The target is an HPt domain-containing protein from Oxalicibacterium.

Target sequence: MSLSTAPPDADELDTVQSLLGEEFDAIARIFLADSAKRLIALDEAEQTADRLALEKISHILCGSSASLGATLLASHCREMETDARQGRLEQAGVRLQAIRDEHRRIVARLQHMIGDA

Starting minibinder sequence: MSDEELRRIIRILIRLARSLMEDDIDDEEVREQMRELYKIFKRMFKKLGGSKEFKRYIKRFIEFLERFLED

A model of the two together, with the target as the first chain:
């Protein structure tokens, strides 16, 4: 019974784990390291108001997140990408915080799935 | 494994490869991650039972990674 957690499961990480089988752990570790670097780059781009970097990096993270099944993370990245593409940076800090919060959740989930405590 | 499942797997690998290429390719850590990803591609390619078109698509991407890693 999945009663304890009320929020709807917005990711497909379990499905992707089943799909990748024995390759999942290695792929997840690559994503963990890579996505952390994307967040650092996003943080730097936000601090310098670098619109093109915000658009490019959020697009990239959106793609890798979506493909792995981190759908809510991808959605937050897409919102940042769209805002940056249109030159609307006034909400970049809010977008980045949403990205950080969801990334933290995905990291915790992936680490648990691959056995890293 | 269905062709659709294989396409999902390859999309994951391609998206990770594209993201890694945004880093400094001379960075030792980045090159090691790309090599690991390449090895995963090679293992999955050997296991592929999909159509000739699907196999041709994957072969082109593997060749792209090989050229990237040589540089």
């Amino acid at each position: 019974m999945s009663l304890s957690t009320a929020p709807p499961d917005a990711d497909e990480l379990d499905t992707v784990q089943s799909l990748l089988g024995e390759e999942f752990d290695a792929i997840a570790r690559i994503f963990l390291a890579d996505s952390a670097k994307r967040l650092i780059a996003l943080d730097e781009a936000e601090q310098t108001a670098d619109r093109l970097a915000l658009e490019k990096i959020s697009h990239i993270l959106c793609g890798s997140s979506a493909s792995l099944g981190a759908t809510l993370l991808a959605s937050h990245c897409r919102e940042m990408e769209t805002d940056a593409r249109q030159g609307r940076l006034e909400q970049a800090g809010v977008r980045l915080q949403a990205i950080r919060d969801e990334h933290r959740r995905i990291v915790a989930r992936l680490q648990h799935m691959i056995g890293d405590a | 494994m269905s062709d659709e499942e294989l396409r999902r797997i390859i999309r994951i690998l391609i998206r990770l490869a594209r993201s890694l290429m945004e880093d400094d390719i001379d960075d030792e850590e980045v090159r090691e991650q790309m090599r690991e990803l390449y090895k995963i591609f090679k293992r999955m390619f050997k296991k592929l039972g999909g159509s000739k078109e699907f196999k041709r698509y994957i072969k082109r991407f593997i060749e792209f990674l090989e050229r990237f890693l040589e540089d």

Every structure and binding effect described here is a computational prediction, not a measurement.

## Design 1

The binder receives Leu13Phe, Arg15Met, Asp23Val and Glu29Leu. In its first helix, Leu13 rests on target Ile27, and Arg15 on target Gly63, Ser64 and Ser67. Loop residue Asp23 pairs with target Arg38 but lies near the like-charged Asp34, while Glu29 in helix 2 pairs with target Lys37.

All told, the variant is predicted to bind no differently, and the starting binder remains the parent sequence. Phe13 and Met15 keep the same partners, but both salt bridges disappear. Relief of the repulsion from target Asp34 may offset that loss.

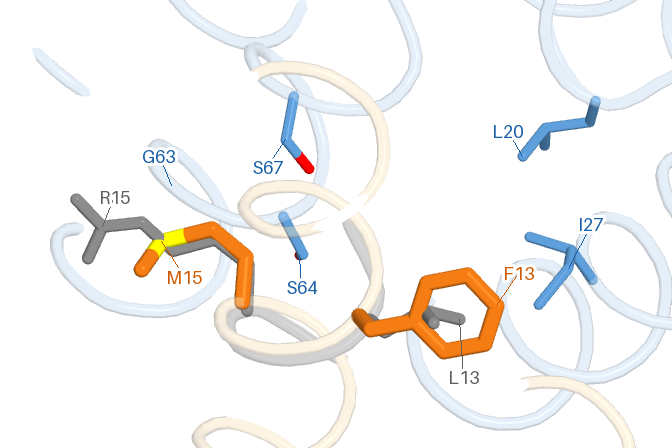
Arg15Met and Leu13Phe, with old side chains gray, new ones orange, and target Leu20, Ile27, Gly63, Ser64 and Ser67 blue. These views use one predicted model apiece and draw its polar contacts as dashes; the discussion ignores those that don't recur across predictions.

## Design 2

This design combines Arg11His, Arg15Gln, Asp23Arg and Glu36Val. Binder Arg11 grazes target Ser67, Arg15 lies along the same target helix, Asp23 faces target Asp34 and Arg38, and Glu36 leans on target Ile30.

This form is predicted to grip the target more tightly, and all four mutations enter the parent sequence. Arg23 forms a salt bridge with target Asp34, and binder Ser19 gains hydrogen bonds to target Arg38, although Glu29 loses its bridge to target Lys37. Val36 gives target Ile30 a nonpolar partner. Both the rearranged polar contacts and the valine may help, but no mutation is isolated.

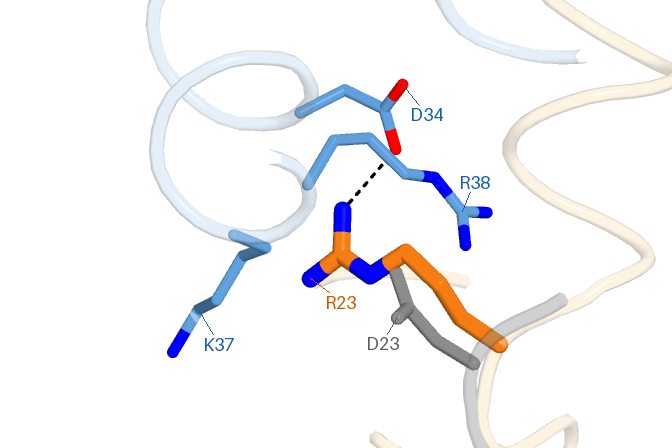
Asp23Arg beside target Asp34, Lys37 and Arg38.

## Design 3

Next come Glu5Arg, Leu20Pro, Glu22Asp and Arg43Asp. Binder Glu5 touches target Leu19, and Leu20 touches target Asp34. Glu22 and Arg43 form salt bridges with target Lys56 and Glu23, respectively.

With these mutations in place, the binder is expected to bind far more loosely, so they are dropped. Both bridges vanish, and Asp43 puts a negative charge beside target Glu23. Pro20 scarcely reaches the target and, lacking a backbone amide hydrogen, probably disturbs helix 1.

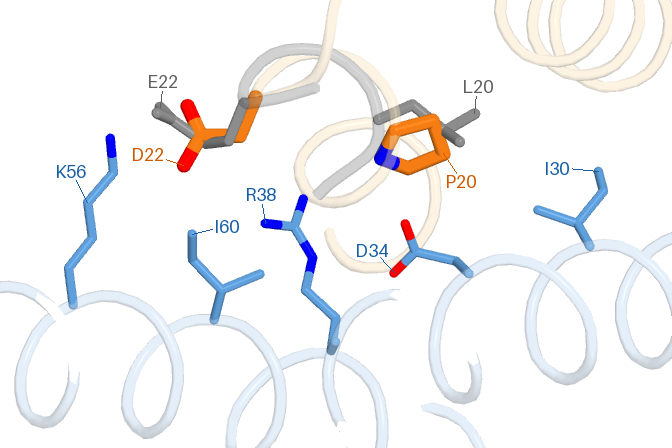
Glu22Asp and Leu20Pro with target Ile30, Asp34, Arg38, Lys56 and Ile60.

## Design 4

The mutations are Met1Val, Arg23Lys, Val36Phe and Leu37Ile. Binder Met1 brushes target Leu19, Arg23 pairs with target Asp34, and Val36 and Leu37 share target Ile30.

The computed binding outlook is strongly negative, and the parent sequence stands. Lys23 keeps the salt bridge and Phe36 adds target Ala26, but binder Leu16 loses target Ile30 and Arg8 loses its bridge to target Glu12. The bulky ring or the branched Ile37 may shift how the helices sit.

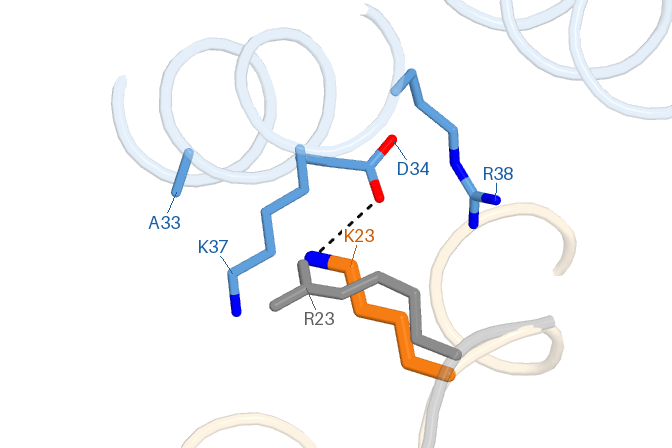
Arg23Lys near target Ala33, Asp34, Lys37 and Arg38.

## Design 5

Here the binder takes His11Ser, Gln15Met, Leu16Lys and Glu22Trp. His11 and Gln15 lie by target Ser67, Leu16 nestles against target Ile30 and Phe31, and Glu22 meets target Lys56 and Ile60.

The prediction is a probable large impairment, and nothing is kept. No reliable bound arrangement emerges, so the new contacts are unknown. One plausible cause is the cost of burying the charge of Lys16 against a hydrophobic surface.

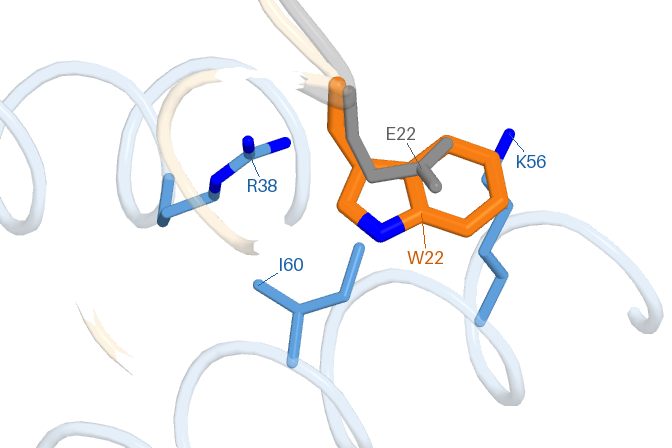
Glu22Trp laid onto the parent's pose, with target Arg38, Lys56 and Ile60.

## Design 6

This design carries His11Thr, Ile12Leu, Ser19Tyr and Gln33Ile. Binder His11 skims target Ser67, Ile12 contacts target Leu20 and Ser67, Ser19 hydrogen-bonds to target Asp34 and Arg38, and Gln33 touches target Ile30.

Overall, the variant is predicted to bind much more weakly and is set aside. Its position on the target is uncertain. Tyrosine may be too large for the polar site that serine occupies, though the other mutations could contribute.

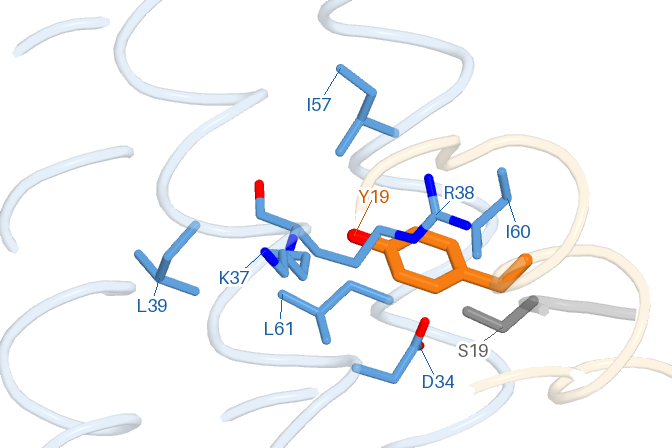
Ser19Tyr superimposed on the parent's pose, among target residues including Asp34, Arg38 and Ile60.

## Design 7

The mutations are Glu22Ala, Ile25Pro and Leu65Ile. Binder Glu22 pairs with target Lys56 and lies against target Ile60. Neither Ile25 in the loop nor Leu65 in helix 3 makes lasting contact with the target.

This form grips more tightly in the prediction and becomes the parent sequence. Ala22 gives up the salt bridge and only grazes target Arg38 and Ile60, while Pro25 and Ile65 stay off the interface. The contacts do not explain the gain, although proline might stiffen the loop in a useful shape.

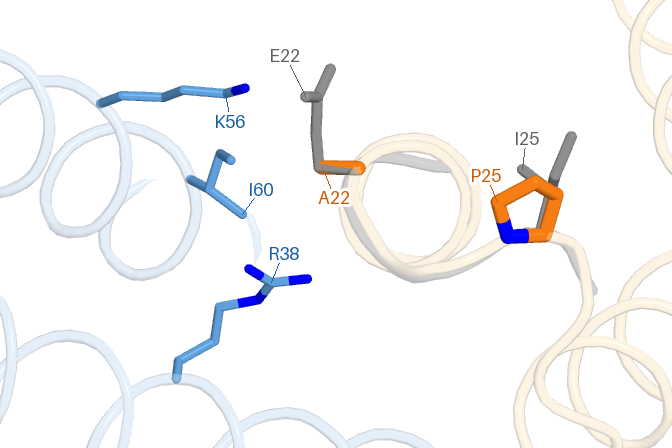
Glu22Ala and Ile25Pro with target Arg38, Lys56 and Ile60.

## Design 8

Ile9Val, Leu16Tyr, Ser19Arg and Arg23Gln come together. Binder Ile9 covers target Leu19 and Leu20, and Leu16 covers target Ile27, Ile30 and Phe31. Ser19 and Arg23 both engage target Asp34 and Arg38.

Once these changes are made, modelled binding is far looser, so none carries forward. Tyr16 adds a hydrogen bond to the backbone of target Ser64, and Gln23 bonds to target Asp34 and Arg38. However, Arg19 loses serine's hydrogen bonds, and binder Ile12 leaves target Leu20. The larger residues at 16 and 19 may disrupt the fit by more than the new bonds repay.

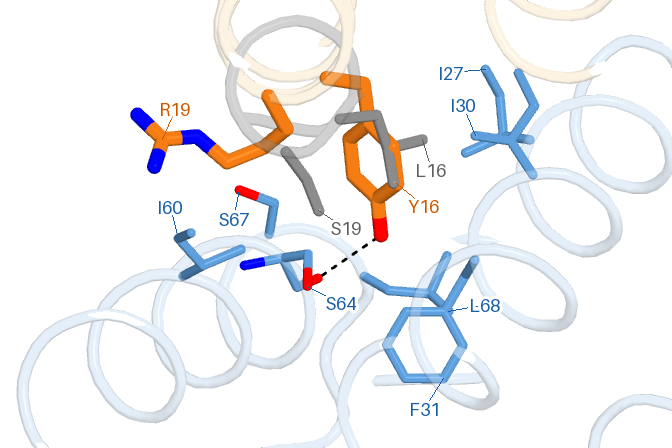
Leu16Tyr and Ser19Arg among target residues including Ile27, Ile30, Phe31, Ile60 and Ser64.

## Design 9

This design introduces Met1Gln, Gln33Ser and Lys42Gln. Binder Met1 just reaches target Leu19, Gln33 rests on target Ile30, and Lys42 has no regular target partner.

The predicted binding outlook is likely neutral, leaving the parent sequence unchanged. Ser33 still touches target Ile30, and Gln1 hydrogen-bonds to the backbone of target Leu19. Such a bond at a mobile chain end probably adds little.

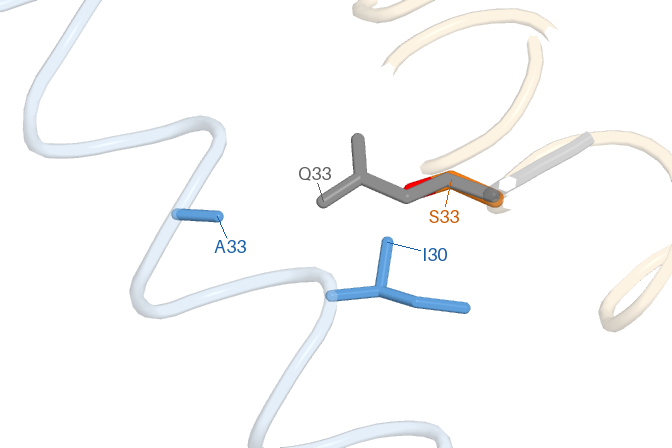
Gln33Ser beside target Ile30 and Ala33.

## Design 10

The binder receives Leu16Asp, Ala22Met and Ile40Leu. Leu16 sits on target Ile27, Ile30 and Phe31, Ala22 lightly meets target Arg38 and Ile60, and Ile40 contacts target Glu23 and Ile27.

A severe impairment is predicted, and the mutations are discarded. The binder cannot be placed on the target with confidence. As with lysine, a charge at position 16 is the likely problem, though neither substitution is tested alone.

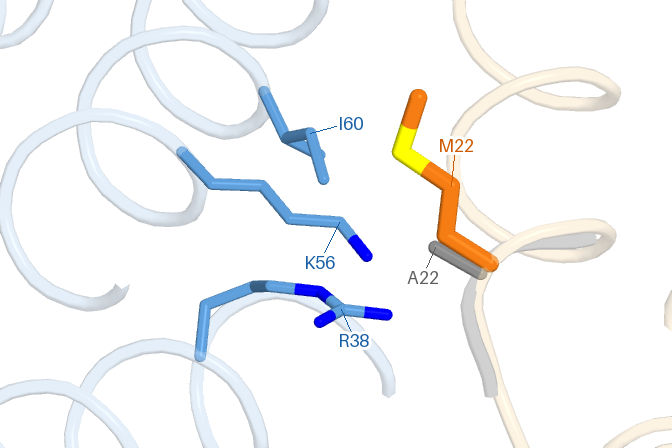
Ala22Met overlaid on the parent's pose, with target Arg38, Lys56 and Ile60.

## Design 11

Next are Met1Trp, Ser19Tyr and Met44Tyr. Binder Met1 brushes target Leu19, Ser19 bonds to target Asp34 and Arg38, and Met44 lies against target Glu23.

Taken together, the mutations give much weaker predicted binding and are not retained. Trp1 and Tyr44 keep their predecessors' contacts. Tyr19 instead lies on target Ile60, Gly63 and Ser64, and binder Gln15 loses target Gly63. Giving up serine's hydrogen bonds seems the likeliest cause.

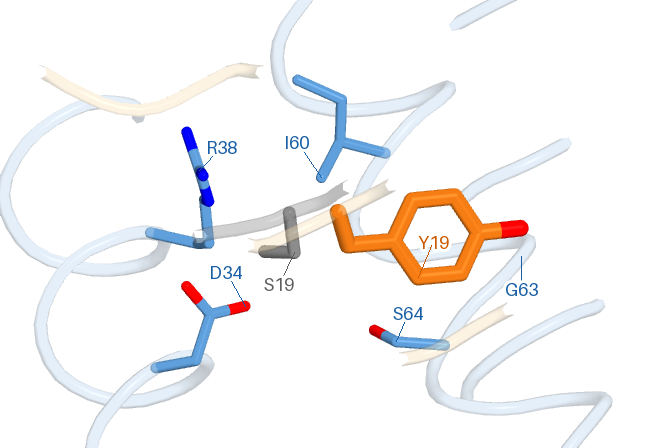
Ser19Tyr with target Asp34, Arg38, Ile60, Gly63 and Ser64.

## Design 12

This design combines Gln15Ala, Val36Glu and Tyr57Glu. Binder Gln15 lies across target Gly63 and Ser67, Val36 meets target Ile30, and Tyr57 in helix 3 is off the interface.

This form is expected to grip less tightly, so the parent sequence stays. Ala15 hardly reaches the target. Glu36 still touches target Ile30, but binder Leu16 no longer does. Thinner packing at 15 and a charge beside a hydrophobic patch could each contribute.

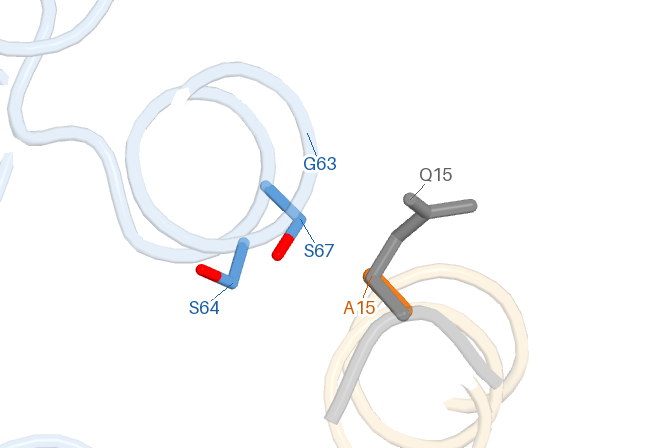
Gln15Ala opposite target Gly63, Ser64 and Ser67.

## Design 13

The mutations are Glu29Gln, Gln33Asn and Arg67Glu. Binder Glu29 skims target Ala33 and Lys37, Gln33 touches target Ile30, and Arg67 makes no persistent contact.

With these substitutions, the binder is predicted to bind about as before, and they are not kept. Gln29 and Asn33 preserve the same contacts, although binder Leu16 loses target Ile27. These positions appear to tolerate modest polar changes.

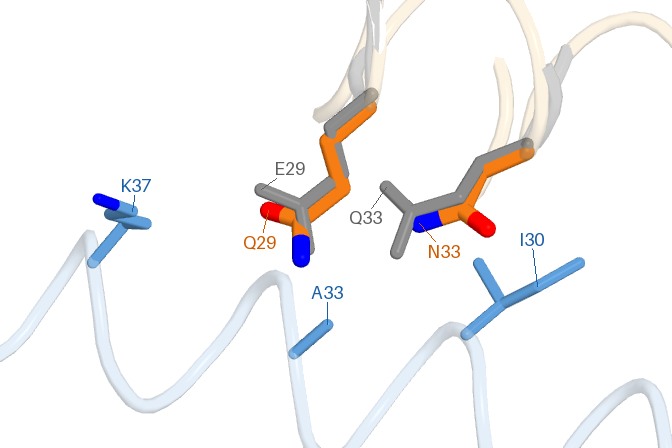
Gln33Asn and Glu29Gln near target Ile30, Ala33 and Lys37.

## Design 14

Here the binder takes Glu5Gly, Ile12Ser and Ser19Gly, all in helix 1. Glu5 rests on target Leu19, Ile12 on target Leu20 and Ser67, and Ser19 bonds to target Asp34 and Arg38.

The modelled binding outlook is sharply negative, and the design is dropped. Ser12 gains a hydrogen bond to the backbone of target Ser67 but loses target Leu20. Gly5 makes only slight contact, and Gly19 keeps just the backbone bond to target Arg38. Besides removing side-chain contacts, the glycines probably destabilize the helix.

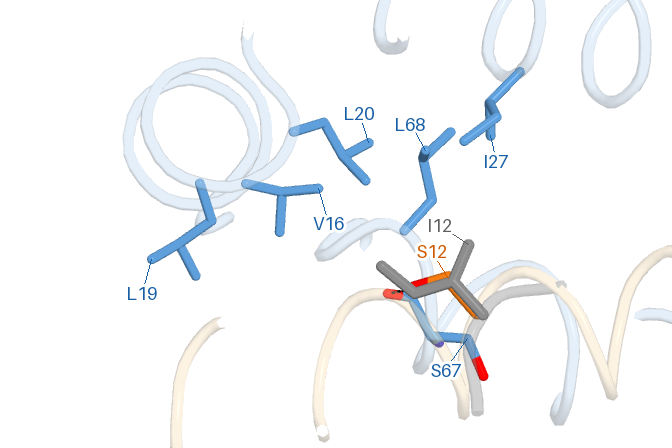
Ile12Ser among target residues including Val16, Leu20, Ser67 and Leu68.

## Design 15

This design carries Met44Tyr, Arg56Glu and Tyr57Glu. Binder Met44 touches target Glu23, while Arg56 and Tyr57 lie outside the interface.

The prediction is a probable wash, and the parent sequence remains. Tyr44 keeps the contact, and neither glutamate engages the target. This tolerance suggests that Met44Tyr and Tyr57Glu are not the main liabilities in designs 11 and 12.

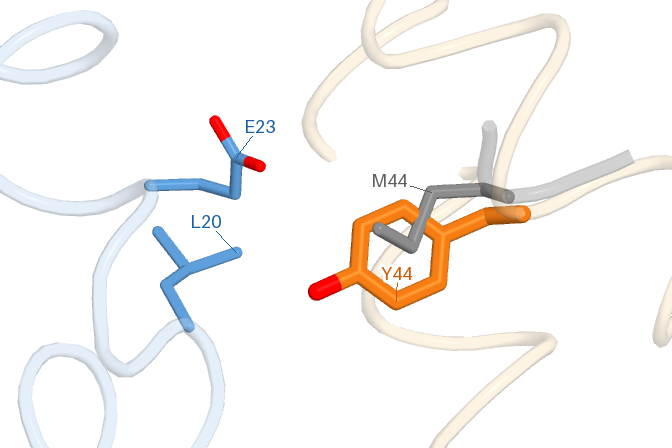
Met44Tyr beside target Leu20 and Glu23.

## Design 16

Ile9Phe, Arg23Glu and Arg43Lys come next. Binder Ile9 contacts target Leu19 and Leu20. Arg23 pairs with target Asp34, close to the target's positive Lys37 and Arg38, and Arg43 pairs with target Glu23.

All told, predicted binding is about the same, and the variant is not adopted. Phe9 shifts to target Leu20, Glu23 and Ile27, and Lys43 keeps its bridge. The binder's new Glu23 pairs with target Lys37 and Arg38 but sits near target Asp34. This mixed patch seems to offer either charge both attraction and repulsion.

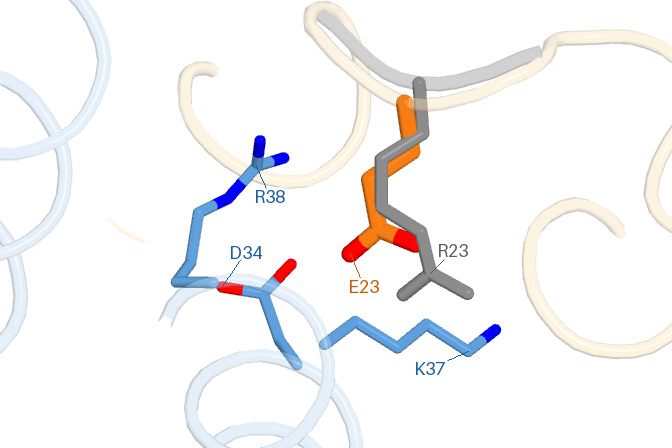
Arg23Glu with target Asp34, Lys37 and Arg38.

## Design 17

The mutations are Met1Trp, Ile12Asn, Ala22Trp and Val36Lys. Binder Met1 grazes target Leu19, and Ala22 target Arg38 and Ile60. Ile12 sits against target Leu20 and Ser67, and Val36 against target Ile30.

This form is predicted to grip far less tightly and is discarded. It yields no dependable bound structure. Polar Asn12 and charged Lys36 probably suit their hydrophobic partners poorly, and Trp22 might add crowding.

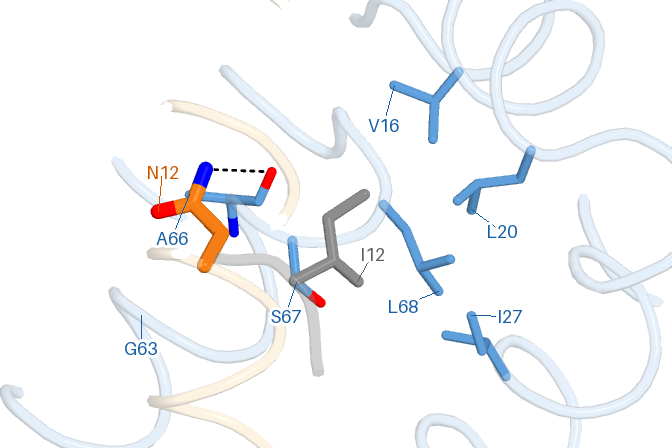
Ile12Asn among target residues including Val16, Leu20, Ile27 and Ser67.

## Design 18

The binder receives Arg8Leu, Leu13Ile and Glu29Asp. Arg8 lies on target Leu19, Leu13 on target Ile27, and Glu29 brushes target Ala33 and Lys37.

Once mutated, the binder is expected to bind much as before, so the parent sequence is retained. Leu8 keeps target Leu19, and Asp29 falls out of contact. Ile13 only skims target Ile27, which binder Leu16 no longer touches. The surrounding hydrophobic packing may absorb these small changes.

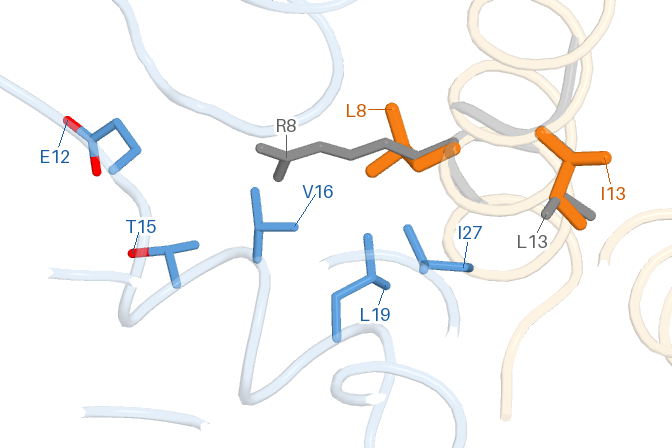
Arg8Leu and Leu13Ile with target Glu12, Thr15, Val16, Leu19 and Ile27.

## The resulting binder

Design 7 is the best predicted binder. It carries Arg11His, Arg15Gln, Asp23Arg and Glu36Val from design 2, plus Glu22Ala, Ile25Pro and Leu65Ile.

Final sequence: MSDEELRRIIHILIQLARSLMARDPDDEEVREQMRVLYKIFKRMFKKLGGSKEFKRYIKRFIEFIERFLED

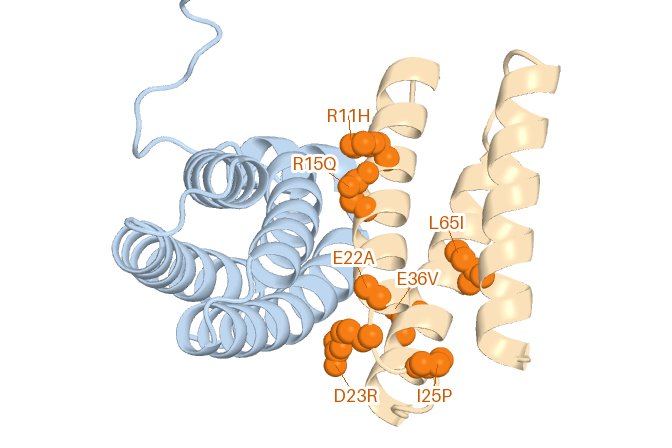
The whole final complex, with the target pale blue, the binder pale orange, and side chains that differ from the start as orange spheres.

## What the predictions favor

Because the mutations come in groups, preferences at single positions are inferences. The predictions favor medium-sized hydrophobic residues over target Leu20, Ile27, Ile30 and Phe31, chiefly binder Ile12 and Leu16, supported by Ile9, Leu13, Val36, Leu37 and Ile40. They also favor a small hydrogen-bonding serine at binder position 19, facing target Asp34 and Arg38. Position 15 seems to need enough length to reach target Gly63 and Ser67, and a positive residue at 43 complements target Glu23.

Binder position 23 accepts either charge, alanine suffices at 22, and positions 29, 33 and 44 and the tested sites in helix 3 allow some variation. The changes to avoid are charge or extra bulk at 16, small polar residues at 12, replacement of Ser19, charged or bulky residues at 36, an acid at 43, and proline or glycine within helix 1.